A lysine on a target helix, one of a cluster, meets the starting binder in several ways: a salt bridge, a hydrogen bond to the binder's backbone and contact with an aromatic ring. The target is Colicin D from Snodgrassella, possibly a single domain of it, and the design is a 93-residue minibinder.

Target sequence: MGNAGKGTSANSLAGELTGITQKQLDKKFKHAADFGITTTKKNPETFGQYETAIKNHMGDSATKPQGTYGFVKDSKVFFNSSTNNAVVLDSSGNFVTGFKLTPGTAQYDNYMKNGVLR

Starting binder: QLYKFNNIEIEIEYSVGGKFYNEKFTVNLDKAYSKEELVEIALKEILKRLKKGARNVDLSISAPDAKNEKDKDAISEIMQEVFLKMKEIEKQQ

A model of the two together, with the target as the first chain:
């Protein structure tokens, strides 16, 4: 794999995301608004928008690996300080969940202090 | 507006004292219900299963019978409302 066409971002984490299933997008769709998908309607178009938003999160230069997600063994959390969104991947890089952490909440404070998202 | 689903499937994730729990269950439904009634039914069933001291509750709700757009939209709205109500209950504890 050559670097010539893809070597411009040392901080890009897009490659960590290896899979997103429609089943998981459906299961976690209540969080889609955090990623800019403001409808509750679930159809191929809105699932595609949600998937694209998750991919954009992983490719955003402000997204950093930070902490763990206790409900899934060996999972990784990828936090974006510009949006306050977190995306969780399992050990194989499959999308688990994602949502916005709101400053001033116990969840946000615990994550920032202890590195544990849930 | 009433919706007829034979059942809804619910998964919950939560923590108690640093331990993590994931539970999946099915709620069988005997007739058509309004969205508001389905929210209350789902919420009641979730609260029955949460261990004392549960925190960081997350959930998902699906209906195998939700085939058309109207039914799928209703389930999505029900899931979101149940989640918001659970967050409010958790906040008051």
């Amino acid at each position: 794999m050559g670097n010539a066409g893809k070597g411009t971002s040392a901080n890009s984490l897009a490659g960590e995301l290896t899979g997103i299933t429609q089943k998981q997008l459906d299961k976690k769709f209540k969080h889609a608004a955090d990623f800019g998908i403001t409808t509750t309607k679930k159809n191929p178009e809105t699932f595609g928008q949600y998937e694209t938003a998750i991919k954009n999160h992983m490719g955003d230069s402000a997204t950093k690996p930070q902490g763990t997600y206790g409900f899934v063994k060996d999972s990784k959390v990828f936090f974006n300080s510009s949006t306050n969104n977190a995306v969780v991947l399992d050990s194989s890089g499959n999308f688990v969940t994602g949502f916005k952490l709101t400053p001033g909440t116990a969840q946000y404070d615990n994550y920032m202090k202890n590195g544990v998202l849930r | 507006q009433l919706y007829k689903f034979n059942n809804i499937e619910i998964e919950i994730e939560y923590s108690v004292g640093g331990k993590f729990y994931n539970e999946k269950f099915t709620v069988n439904l005997d007739k058509a219900y309004s969205k508001e009634e389905l929210v209350e039914i789902a919420l009641k069933e979730i609260l029955k299963r949460l261990k004392k001291g549960a925190r960081n509750v997350d959930l998902s709700i699906s209906a195998p019978d939700a085939k058309n757009e109207k039914d799928k939209d209703a389930i999505s709205e029900i899931m979101q409302e149940v989640f918001l109500k659970m967050k409010e209950i958790e906040k008051q504890q």

All structures and effects here are computed rather than measured, with each effect taken from a comparison of predicted interfaces. Every round mutates the incumbent, the best binder so far.

## Round 1: E13R

Problem: What does E13R do on the binder's first strand?

Solution: The predicted effect is strongly negative. E13 forms a salt bridge with target K28 and rests against target F71, whereas the arginine variant cannot be placed reliably. Repulsion from the lysine is a likely cause.

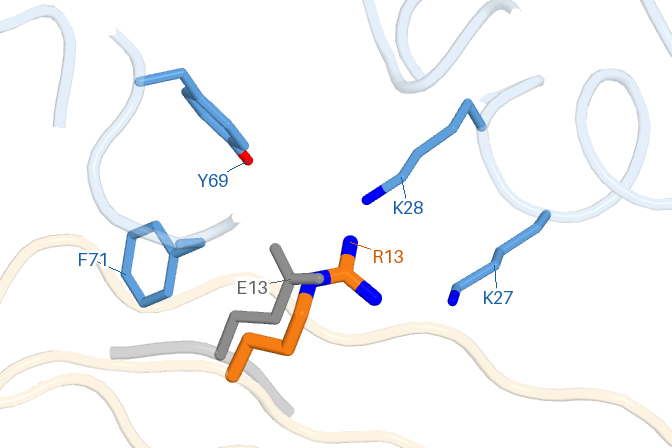
E13R overlaid on the earlier pose near target K27, K28, Y69 and F71, with the old side chain gray, the new one orange and target residues blue. Here and below, any dashes link polar atoms that lie close in one sampled model; some don't hold up in repeat predictions, and the text doesn't count them.

## Round 2: S76A

Problem: How does S76A fare on the second helix?

Solution: It has a negative predicted effect. Alanine lacks the hydroxyl that hydrogen-bonds to the backbone of target T40, and the binding arrangement becomes uncertain. That bond may help position the helix in this design.

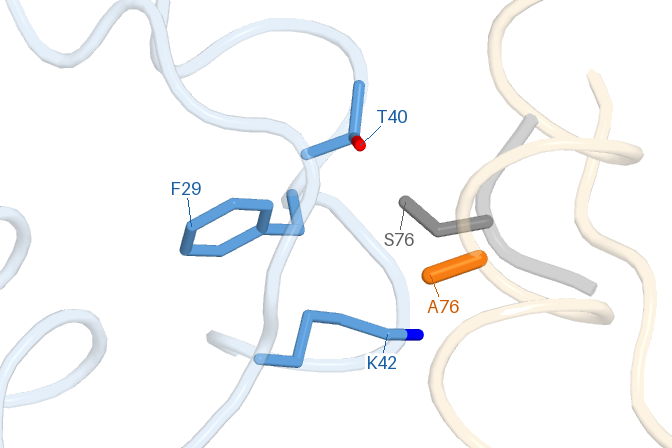
S76A beside target F29, T40 and K42.

## Round 3: S76E

Problem: What about S76E at the same position?

Solution: Again the prediction is negative, with no dependable placement. Despite the target's nearby lysines, glutamate may be a poor substitute for serine's short hydrogen bond to target T40.

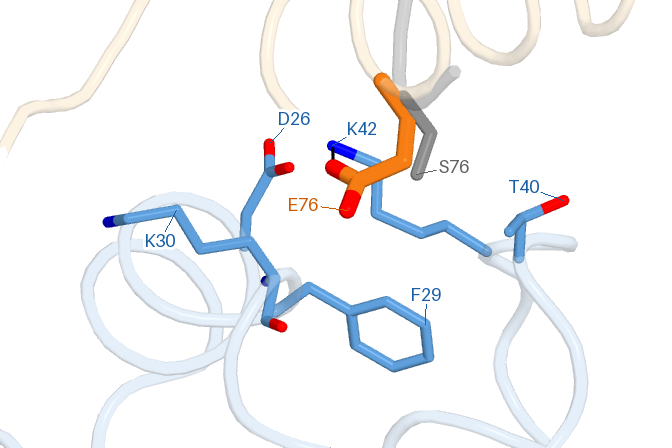
S76E near target K30, T40 and K42.

## Round 4: E45K+F83L

Problem: What follows from E45K+F83L, one mutation on each helix?

Solution: The predicted effect is neutral, so neither is kept. Position 45 makes no lasting target contact. F83 lies against target K30 and H31, while leucine reaches only K30. Binder S60 gains a hydrogen bond to that lysine, but polar links to target K28, H31 and R118 are lost.

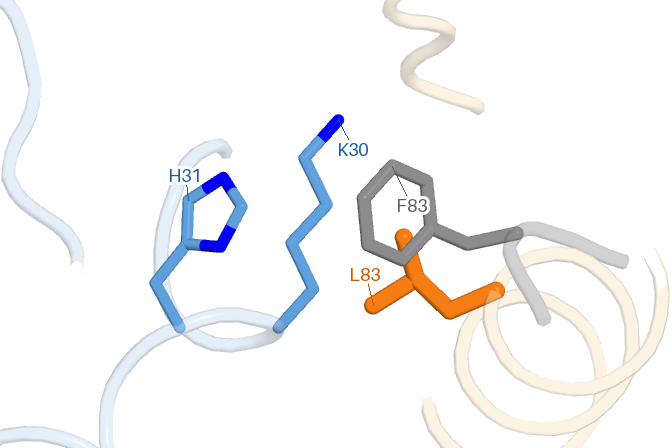
F83L with target K30 and H31.

## Round 5: E11K

Problem: How does the first strand respond to E11K?

Solution: A large negative effect is predicted. E11 pairs with target K27, and the lysine variant has no trustworthy binding arrangement. The reversal probably turns attraction into repulsion.

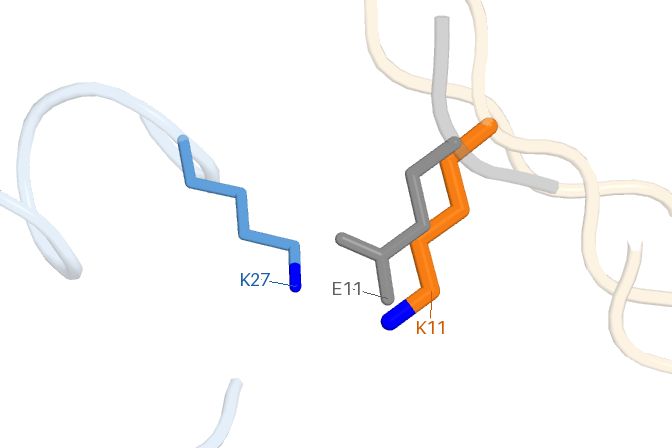
E11K beside target K27.

## Round 6: D58P+L59Q

Problem: What happens with D58P+L59Q on the third strand?

Solution: The prediction is sharply negative. D58 forms salt bridges with target K28 and K30 and a hydrogen bond with target H31, while the L59 backbone bonds to that same K30. The variant's placement is unresolved. Proline removes the charge and may distort the strand, but neither mutation is tested alone.

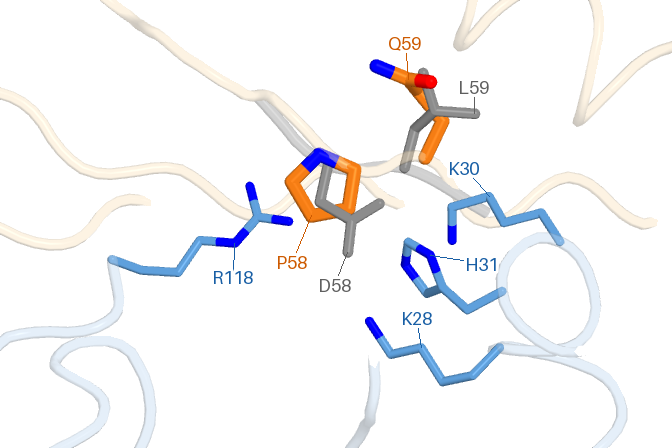
D58P+L59Q overlaid on the earlier pose near target K28, K30, H31 and R118.

## Round 7: S15N+N22E

Problem: What does S15N+N22E do on the first two strands?

Solution: The predicted effect is positive, and both mutations enter the incumbent. Position 15 shifts from grazing target F71 to grazing target R118, and position 22 has no consistent partner. The benefit may be indirect: binder E13 gains a salt bridge and backbone hydrogen bond with R118, and binder N56 meets target Q107. Neither mutation can be credited separately.

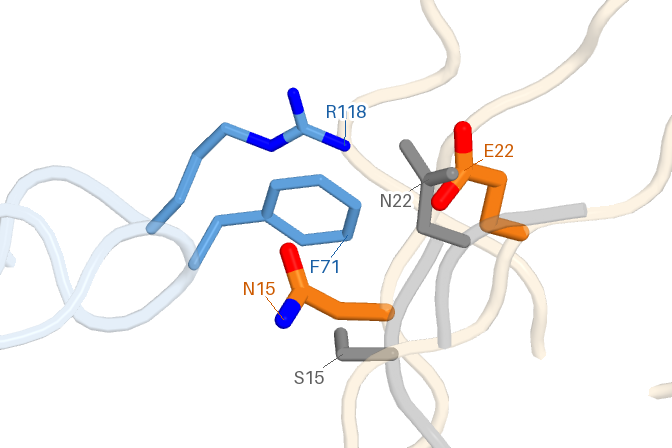
S15N+N22E near target F71 and R118.

## Round 8: M79D

Problem: How does M79D fare on the second helix?

Solution: M79D joins the incumbent with a positive predicted effect. Methionine simply leans on target K30, whereas aspartate forms a salt bridge with it, plausibly a better match for its charge. Binder D58 gives up its bridge to that lysine and binder Q80 its packing there, while binder S76 settles against target T40.

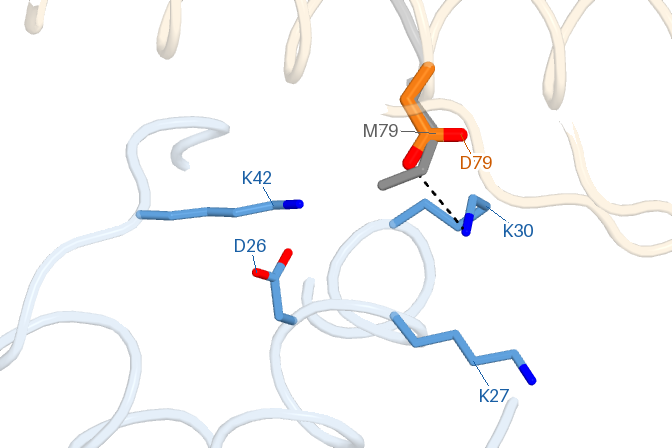
M79D among target D26, K27, K30 and K42.

## Round 9: Y14F

Problem: What comes of Y14F on the first strand?

Solution: The effect is predicted to be negative. Tyrosine only brushes target R118, and phenylalanine brushes both it and target F71. Binder S76 loses its packing against target T40, but these contacts offer no clear explanation.

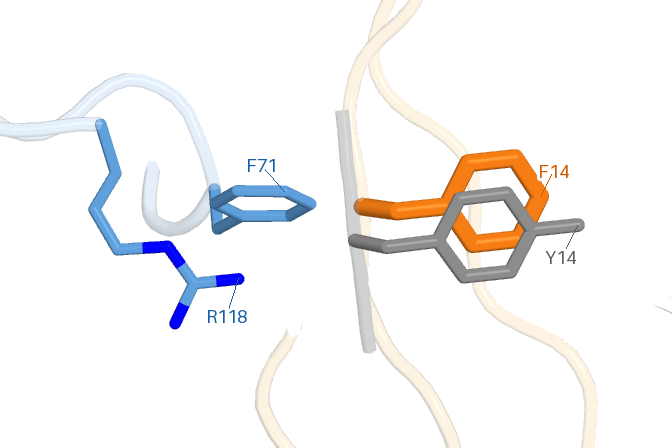
Y14F near target F71 and R118.

## Round 10: E77K

Problem: What does E77K do on the second helix?

Solution: Its predicted effect is strongly negative. Lysine makes fuller contact with target T40 than glutamate does, and contacts with target K27 and K30 appear elsewhere. However, binder E13 loses its polar links to target K28 and R118. Added positive charge may shift the binder on this lysine-rich surface.

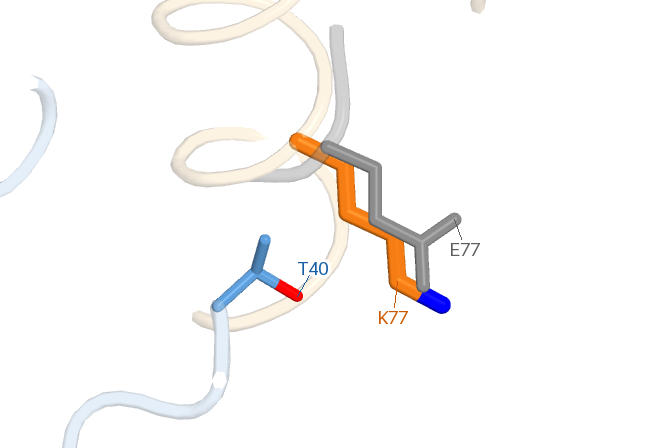
E77K beside target T40.

## Round 11: E11D+Q80W

Problem: How does E11D+Q80W, spanning the first strand and second helix, compare?

Solution: The predicted effect is negligible, and the incumbent stands. Aspartate preserves the salt bridge with target K27, which also gains binder E22 as a partner. Glutamine skims target K30 and T40, while tryptophan rests on T40. Together, the mutations add contact without evident benefit.

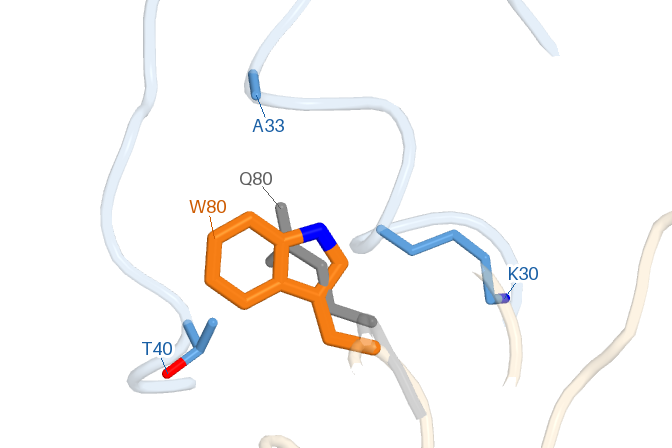
Q80W near target K30, A33 and T40.

## Round 12: K51E

Problem: What results from K51E in a binder loop?

Solution: A negative effect is predicted. Neither residue steadily contacts the target, and the only new contact is binder D73 packing against target K41. The contacts leave this outcome unexplained.

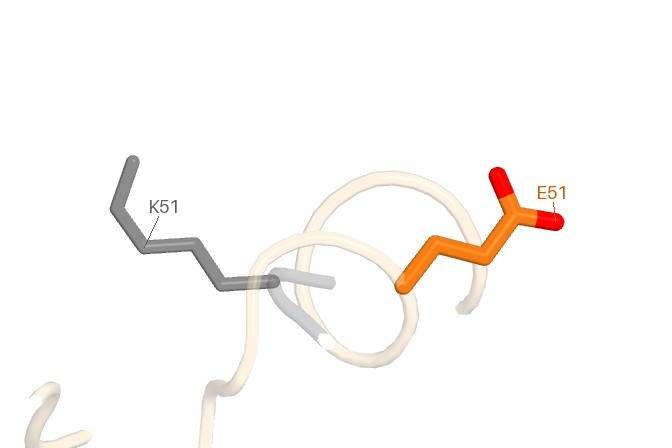
K51E, with no target residue close enough to draw.

## Round 13: E77N

Problem: How does the second helix respond to E77N?

Solution: The prediction is negative, although asparagine turns a glancing contact with target T40 into a hydrogen bond. Since lysine here does much worse too, the negative charge of E77 probably matters more than direct contact.

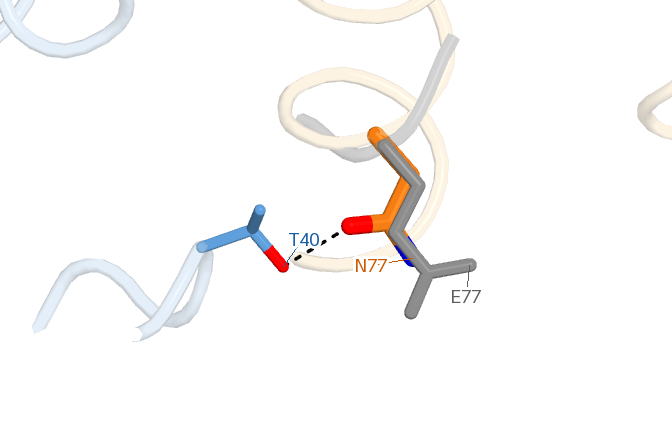
E77N beside target T40.

## Round 14: S60Y

Problem: What happens with S60Y on the third strand?

Solution: The predicted effect is positive, making this the incumbent. Serine hardly reaches target K27 and K30. Tyrosine lies against target D26 and K27 and hydrogen-bonds to D26. Its reach apparently outweighs lost packing at target F71 and T40, and a new close approach of binder K24 to the like-charged target K27.

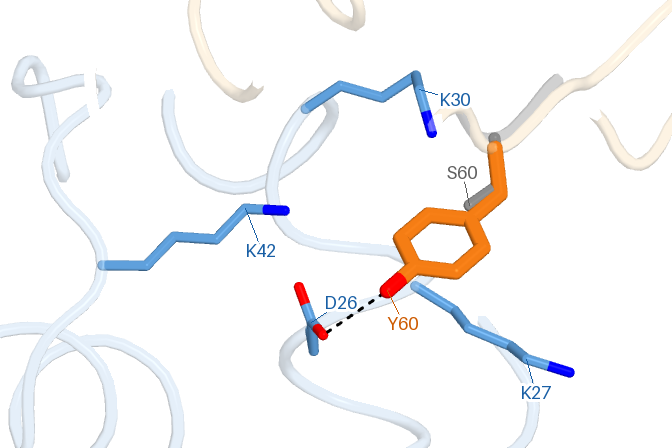
S60Y among target D26, K27, K30 and K42.

## Round 15: Y14L

Problem: What does Y14L do on the first strand?

Solution: This mutation is negative in prediction. Leucine retains faint contact with target F71 but not target R118, and binder E13 loses its salt bridge and backbone hydrogen bond to that arginine. As phenylalanine also falls short, tyrosine's ring and hydroxyl may together support the strand's position.

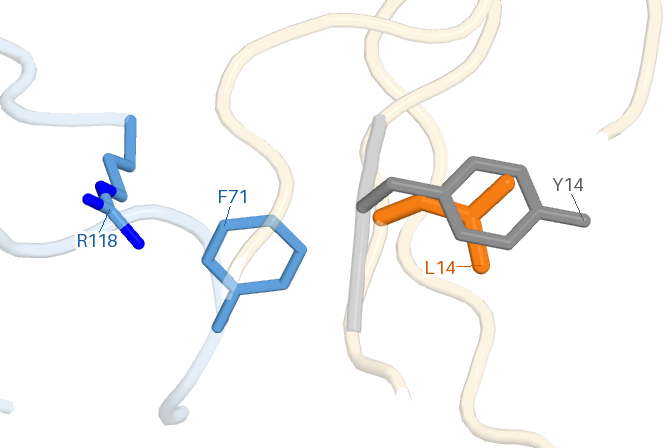
Y14L near target F71 and R118.

## Round 16: Y3F+S76A

Problem: How does Y3F+S76A, in a loop and the second helix, fare?

Solution: The predicted effect is neutral, and neither is adopted. Position 3 has no regular target contact. A76 loses serine's hydrogen bond to target T40 but stays against target K42. Interactions gained since round 2 may cushion the loss, though Y3F could also contribute.

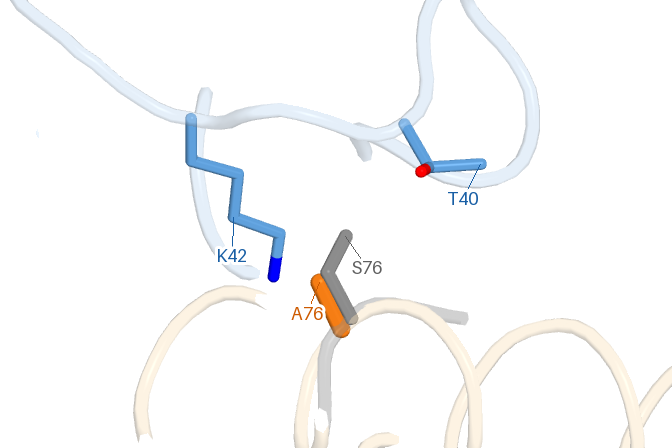
S76A with target T40 and K42.

## Round 17: N56W+Y60N

Problem: What follows from N56W+Y60N, in a loop and the third strand?

Solution: The pair has a negative predicted effect. W56 keeps the backbone hydrogen bond to target R118 and adds packing against target Q107, V116 and R118. N60 still touches target K27 but loses target D26. That loss may be responsible, although the mutations are not separated.

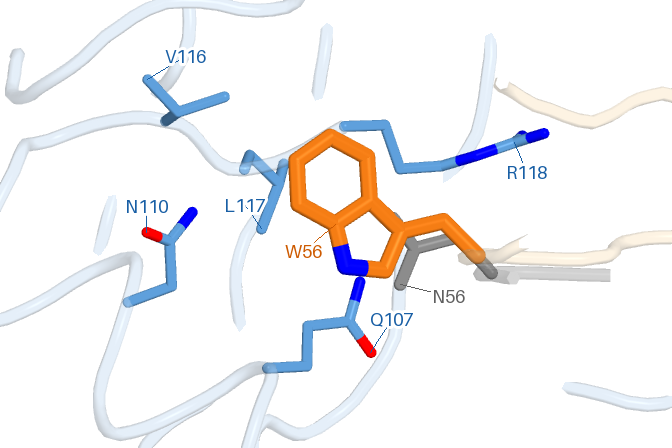
N56W near target Q107, V116 and R118.

## What the target wants

The best design carries S15N+N22E+S60Y+M79D. Their combined predicted effect over the start is strongly positive, and the interface is modelled with confidence.

Final binder: QLYKFNNIEIEIEYNVGGKFYEEKFTVNLDKAYSKEELVEIALKEILKRLKKGARNVDLYISAPDAKNEKDKDAISEIDQEVFLKMKEIEKQQ

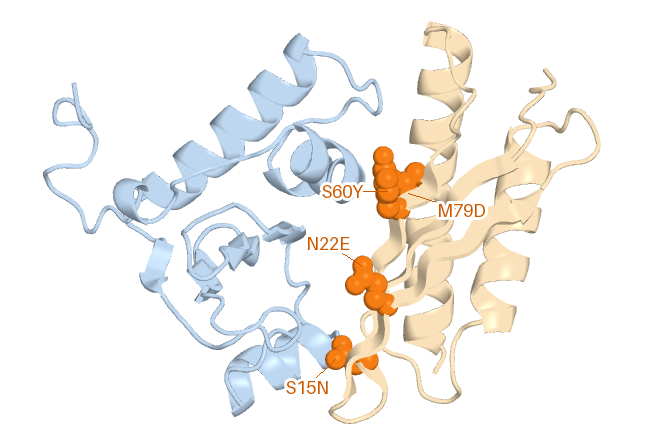
The final complex, with the target pale blue, the binder pale orange and side chains that differ from the start as orange spheres.

The predictions favor acidic side chains placed against the target's positive charges. Binder E11 pairs with target K27, E13 with target K28 and R118, D58 with target K28, D73 with target K41, and D79 with target K30. Glutamate is also preferred at binder position 77, even without a salt bridge.

Aromatic residues supply much of the packing. Binder F20 covers target G70, F71 and R118, binder F83 meets target K30 and H31, and binder Y60 adds a hydrogen bond to target D26. Tyrosine is favored at binder position 14, and serine is the safest choice at 76. The binder's backbone at 56 and 59 bonds to target R118 and K30, respectively.

The predictions argue against positive charge at binder positions 11, 13 and 77, and against D58P+L59Q. They do not reward acid everywhere, as S76E and K51E show, nor extra contact for its own sake.